# Substitutions in a minibinder against Caenorhabditis elegans protein dbl-1

This site on protein dbl-1 posed a mixed chemical problem: an exposed strand offered backbone hydrogen bonds, while aliphatic side chains lay among charged ones on the surrounding strands and loops. The starting 94-residue minibinder met this surface with a short strand and several helices.

Target sequence: RKNRKKGRKHHNTEAESNLCRRTDFYVDFDDLNWQDWIMAPKGYDAYQCQGSCPNPMPAQLNATNHAIIQSLLHSLRPDEVPPPCCVPTETSPLSILYMDVDKVIVIREYADMRVESCGCR

Starting binder sequence: MEFRTSKADFVVMLSTYVEVVKMGLGEDAGRRRYVDLAEENLRRRGVVVSRDDLRHVFNAFYAVFGTDLERLEAFEREREARLRRMEAEERRAQ

Structure prediction before any mutation:
Amino acid sequence: RKNRKKGRKHHNTEAESNLCRRTDFYVDFDDLNWQDWIMAPKGYDAYQCQGSCPNPMPAQLNATNHAIIQSLLHSLRPDEVPPPCCVPTETSPLSILYMDVDKVIVIREYADMRVESCGCR
Amino acid sequence: MEFRTSKADFVVMLSTYVEVVKMGLGEDAGRRRYVDLAEENLRRRGVVVSRDDLRHVFNAFYAVFGTDLERLEAFEREREARLRRMEAEERRAQ
């Protein structure tokens, strides 16, 4: 009778893994066929946002008031109003070393390359 | 931010970074030492690069490689192989 507490631990937070969250996403530049121009890095942890923005909106999703209202309206009229989207809310840059067509080596910081946090918007 | 440089100057900047990493100074002290040493090494070649640019170069190397000497050595081997291939292609194209 008590196995519901033994199944995993003592909380159901893990069972909510479908909520909007940051998940692992590694970009290998070879997969994009960019390895010929990018000298370094060979790849990087870009991360991604996955999961749902449900109604009622959990507080940990740090949703905007707009998203909260949209989520409520979606629950009432699902064919007319889509749910909010799980999207990046903070990003950070990545430095890339590459060689251009003139054999010049370029060191450049590209903005918004890595997801730091996700939210419902 | 963007910094552009020749292959020859890049080799000096990278080898200087490797030397500073070997000193084991930590990020802040390493950055200061790098700027001084890279400026001097480039000046010996008749090349002037601003100290702000050298700080940006250090920051980029640190973000990409950290203090991982094996990764830096692997990068240098790949860079040399890539440059040899490009030089061979240039000769064929001429």

All structures and outcomes were computed by structure prediction, and none was measured in an assay. Each design was made from the current lead, initially the starting binder. Residues belong to the binder unless marked as the target's.

## Design 1: E2I, F3W, R79F and R82I

In the strand, E2 formed a salt bridge with target R108 and touched target V106, while F3 lay against target I107. In helix 4, R79 contacted target M39 and R82 hydrogen-bonded to the backbone of target D36. Following these substitutions, predicted binding was essentially unaltered.

I2 lost the salt bridge, W3 kept only its backbone hydrogen bond, and I82 grazed target M39. F79 additionally reached target I105, so new nonpolar contact may have offset the losses.

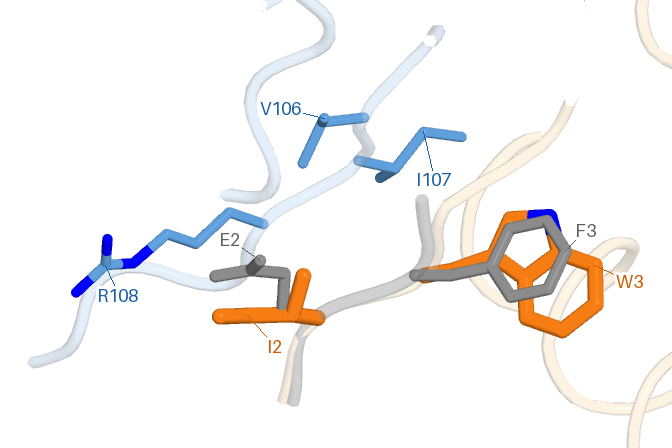
E2I and F3W near target V106, I107 and R108, with old side chains gray, new ones orange and target residues blue. These views use one predicted model apiece and draw its polar contacts as dashes; the text goes by what most predictions agree on, which may be fewer bonds.

## Design 2: M1Q

M1 began the strand, pairing its backbone with that of target E109. Compared with the current lead, the computed outcome was flat. Q1 kept this hydrogen bond, which presumably required no particular side chain.

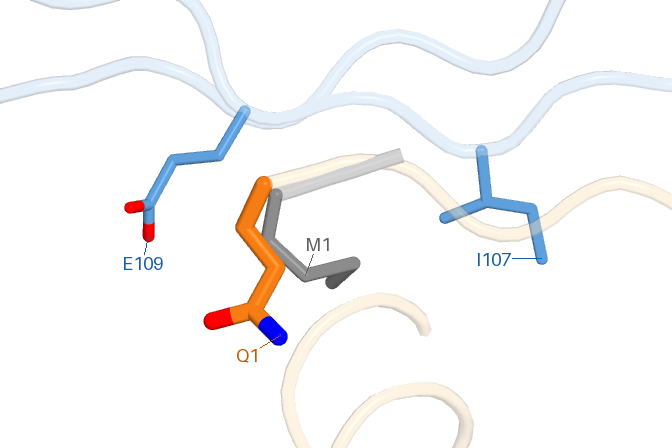
M1Q near target I107 and E109.

## Design 3: R4H and R82V

Strand residue R4 formed a salt bridge with target D100 and lay across target V104 and V106; R82 engaged target D36. With these substitutions, predicted binding came out weaker than for the current lead.

H4 still touched both valines but lost the salt bridge, plausibly because histidine is shorter and mostly uncharged. V82 had no stable partner, so either substitution could have contributed.

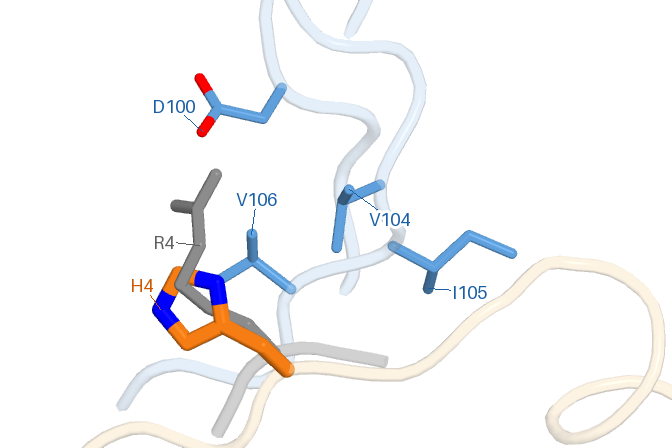
R4H near target D100, V104, I105 and V106.

## Design 4: T5Y and M86Y

T5 in the strand paired with and rested against target I105, while M86 in helix 4 touched target M99 and K103. The modelled change in binding was a large decrease.

The binder could not be placed reliably, leaving no contacts to interpret. One or both aromatic rings may have been too bulky.

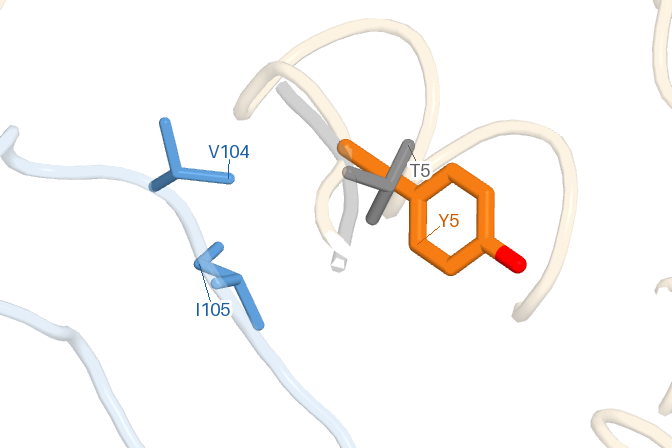
T5Y near target V104 and I105.

## Design 5: F3Y, K7D, F10E and F75E

F3 contacted target I107. In helix 1, K7 touched target M99 and I105, and F10 touched target L97 and I105; F75 in helix 4 covered target M39 and A40. Predicted affinity turned out far lower.

No dependable arrangement emerged. Burying carboxylates against nonpolar side chains is costly and was a likely cause, although no substitution was isolated.

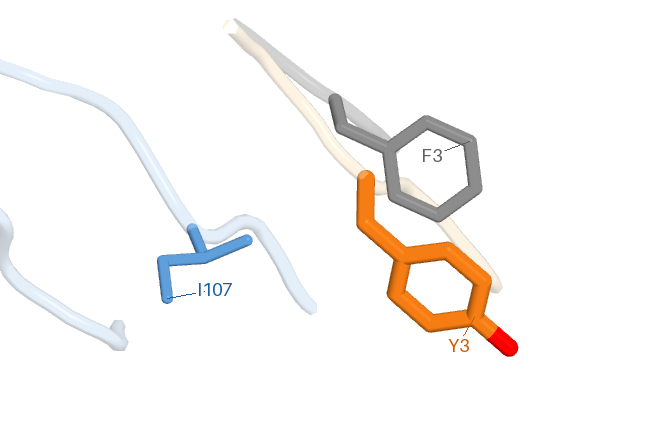
F3Y beside target I107.

## Design 6: F3L, R4V, F10L and R82F

F3 and F10 together covered target L97, I105 and I107, while R4 and R82 made polar contacts with target D100 and D36, respectively. The combination was predicted to be strongly unfavorable.

The binding mode was left uncertain. The smaller leucines may have underfilled the interface, and valine could not replace the R4 salt bridge, but the individual effects were inseparable.

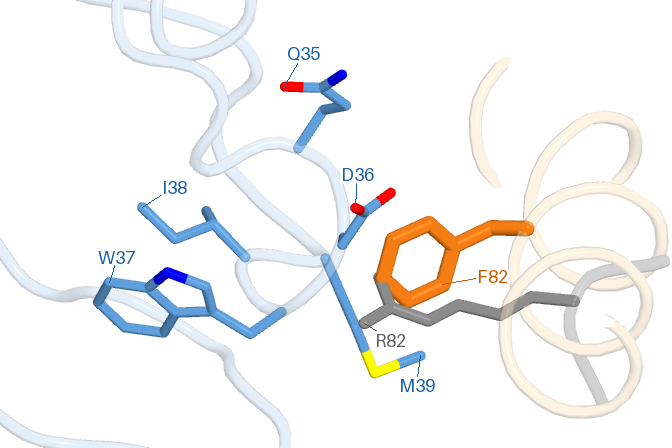
R82F near target Q35, D36, W37, I38 and M39.

## Design 7: K7L and R82L

K7 lay against target M99 and I105, and R82 bonded to the backbone of target D36. Following these substitutions, predicted binding was enhanced, and this design became the current lead.

L7 contacted target I105, L82 brushed target M99, and F75 gained target L97, although M86 left target M99. Leucines probably suited this nonpolar patch better than charged residues, but neither was tested alone.

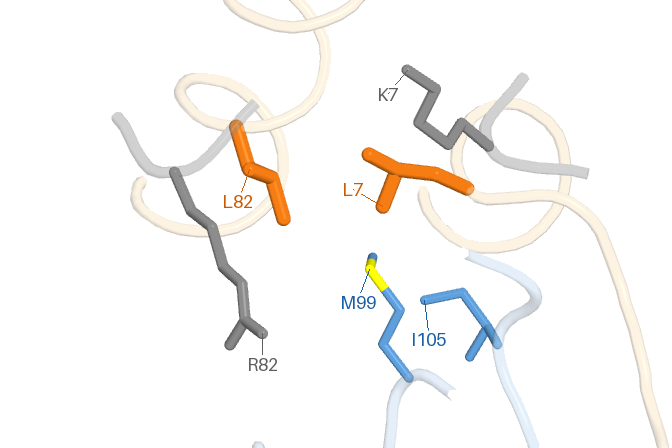
R82L and K7L near target M99 and I105, with the old binder superimposed on the new pose.

## Design 8: M1Q, L69I, R71A and A88E

M1 paired with target E109, whereas L69, R71 and A88 in helix 4 had no persistent target contacts. Against the current lead, the computed outcome was neutral. Q1 preserved the pairing and the other positions remained unengaged, which likely explained their tolerance.

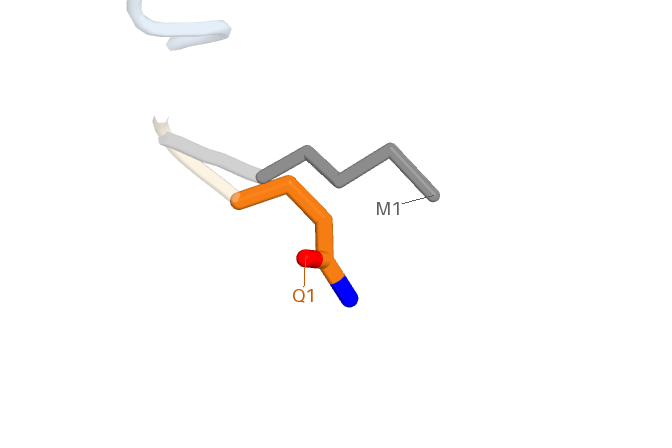
M1Q, with no target residue near enough to be drawn.

## Design 9: H56F

H56 in helix 3 made only marginal contact with target I107. With H56F, modelled binding came out stronger, and the substitution joined the current lead.

F56 settled against target I107 and E109, while the F3 side chain lost contact with target I107. The larger, nonpolar ring probably covered that isoleucine and the glutamate's aliphatic stem better than histidine had.

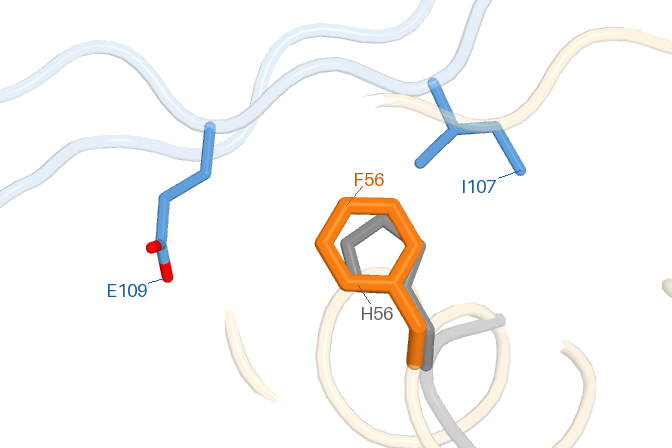
H56F near target I107 and E109.

## Design 10: V64S

V64 in helix 3 sat against target A40, P41 and S95. The predicted change in binding was negligible, and V64 was retained.

S64 only skimmed these residues and target L97, while contacts shifted around E2, F10 and F56. Close packing at position 64 therefore appeared dispensable, or was compensated elsewhere.

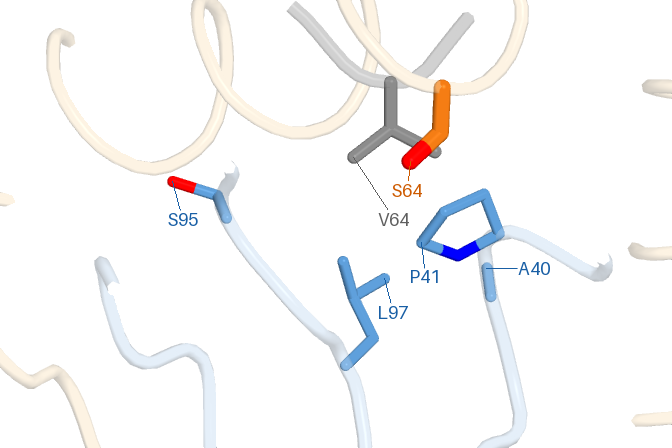
V64S near target A40, P41, S95 and L97.

## Design 11: L7K and N41T

In the current lead, L7 touched target M99 and I105; N41 in helix 2 had no regular target partner. Predicted affinity turned out lower.

K7 contacted only target I105, T5 lost its packing on that residue, and M86 lost target K103. Because T41 remained unengaged, returning a charge to the nonpolar patch was the likelier cause, though an unproven one.

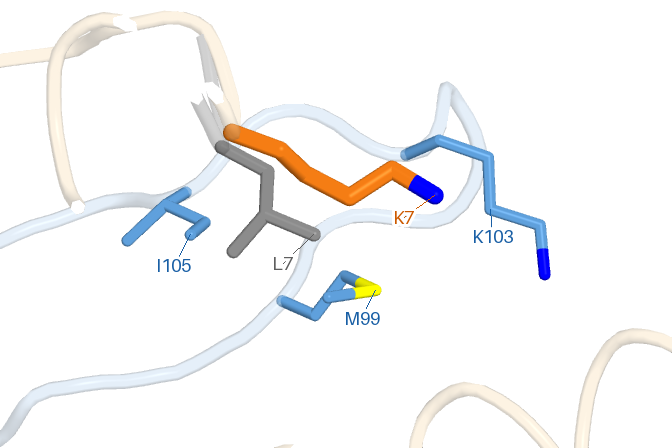
L7K near target M99, K103 and I105.

## Design 12: M1R, L7K, E27R and R79Q

M1 paired with target E109, L7 touched target M99 and I105, and R79 touched target M39. E27 in helix 2 made no lasting target contact. The combination had no appreciable predicted effect and was not carried forward.

R1 kept the pairing, R27 stayed unengaged, and Q79 grazed target M39. Here K7 reached both target M99 and I105, and F3 regained packing on target I107. Any cost of lysine thus seemed to depend on its packing or on the accompanying substitutions.

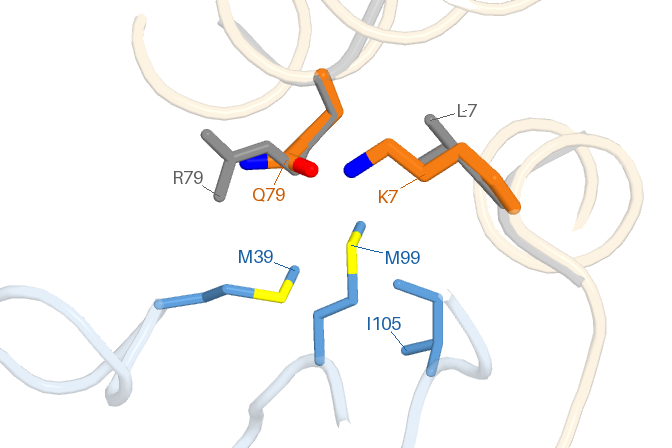
L7K and R79Q near target M39, M99 and I105.

## Design 13: A63M

A63 in helix 3 scarcely reached target S95. Following A63M, predicted binding was about the same, and the current lead stood.

M63 lay against target L94 and S95, while E2 lost its salt bridge with target R108. Added nonpolar contact at this position apparently brought no net benefit.

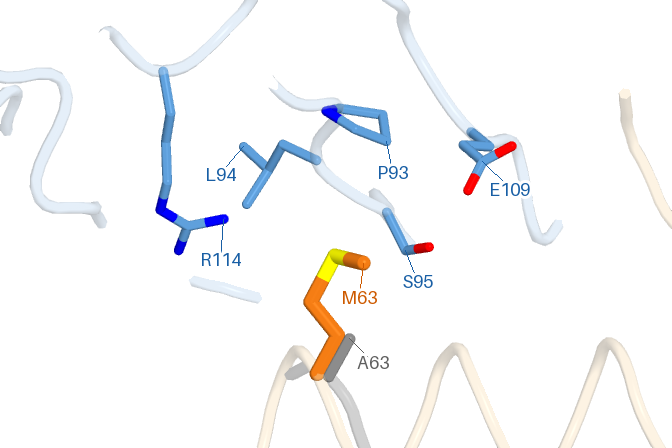
A63M near target P93, L94, S95, E109 and R114.

## Design 14: M1R, V11I, A63Q and A74R

M1 paired with target E109 and A63 lightly touched target S95; V11 in helix 1 and A74 in helix 4 lacked consistent target contacts. The computed outcome was slightly positive for binding, and all four substitutions entered the current lead.

Q63 hydrogen-bonded to the backbone of target P93 and S95 and to that serine's side chain, and rested on target L94. R1 kept the pairing, I11 and R74 remained unengaged, and E2 lost its salt bridge. The glutamine amide, both a donor and an acceptor, was the most plausible source of the small gain, but it was not isolated.

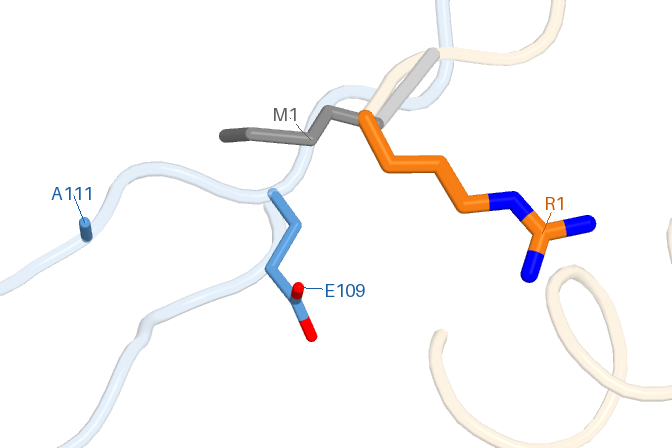
M1R near target E109 and A111.

## Design 15: R1Q and T5I

R1 and T5 paired with the backbone of target E109 and I105, respectively, and T5 also packed against that isoleucine. With these substitutions, predicted binding came out about equal to the current lead, which was kept.

Both backbone bonds persisted, perhaps helped by isoleucine sharing threonine's strand-favoring branched shape. I5 lost the packing and Q63 lost its bond to the side chain of target S95, but E2 recovered its salt bridge with target R108.

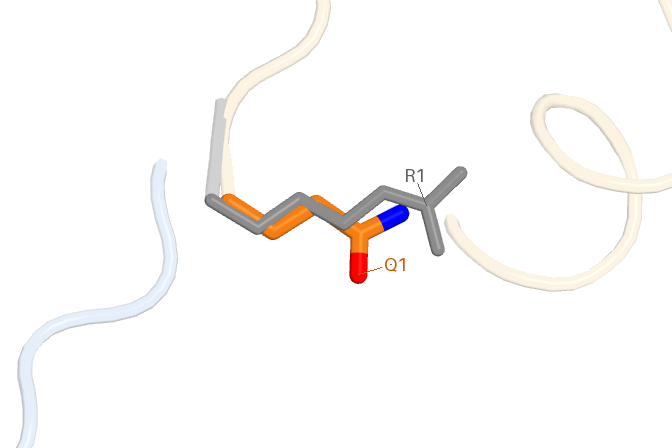
R1Q, with no target residue within drawing distance.

## Design 16: R1H and R4M

R1 paired with target E109, while R4 bridged to target D100 and covered target V104 and V106. The modelled change in binding was a decrease, and neither substitution was kept.

H1 maintained the pairing and M4 still touched both valines, but the salt bridge disappeared and E2, T5 and L7 lost some packing. Since position 1 had tolerated other residues, the missing charge at position 4 was the more probable cause.

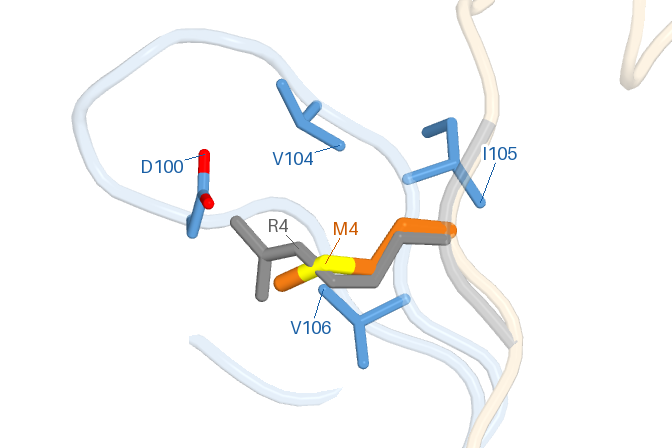
R4M near target D100, V104, I105 and V106.

## The resulting binder

Design 14 was the best overall, carrying M1R, K7L, V11I, H56F, A63Q, A74R and R82L. Its interface was confidently modelled, and its predicted binding was far better than that of the starting binder.

Final binder sequence: REFRTSLADFIVMLSTYVEVVKMGLGEDAGRRRYVDLAEENLRRRGVVVSRDDLRFVFNAFYQVFGTDLERLERFEREREALLRRMEAEERRAQ

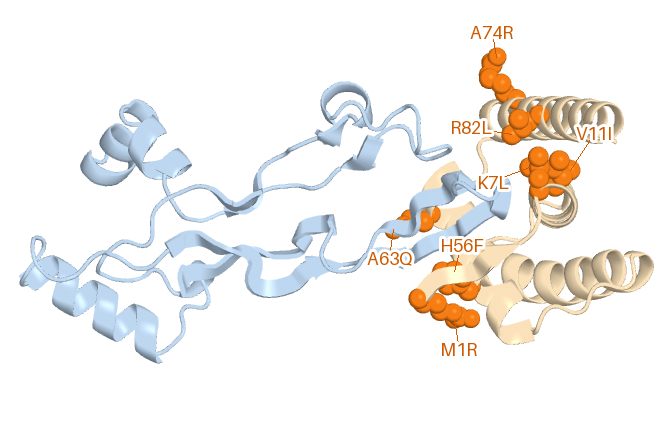
The whole final complex, with the target pale blue, the binder pale orange and side chains that differ from the start as orange spheres.

## What the predictions favored

The predictions favored a binder strand whose positions 1, 3 and 5 paired with the backbone of target E109, I107 and I105. Arginine appeared preferable at position 4, opposite target D100: every design replacing it fared worse, although each included other substitutions.

Over target L97, M99, I105 and I107, the models favored nonpolar side chains, namely L7, F10, F56, V57, F61, F75 and L82, with the clearest evidence for F56. Glutamine at position 63, hydrogen-bonding to target P93 and S95, may have added a little, while positions 1 and 64 tolerated change.

The predictions argued against losing the charge at position 4 and against placing acidic residues on the nonpolar face. They also disfavored tyrosines at positions 5 and 86 together, and the combination that shrank F3 and F10 while replacing R4 and R82.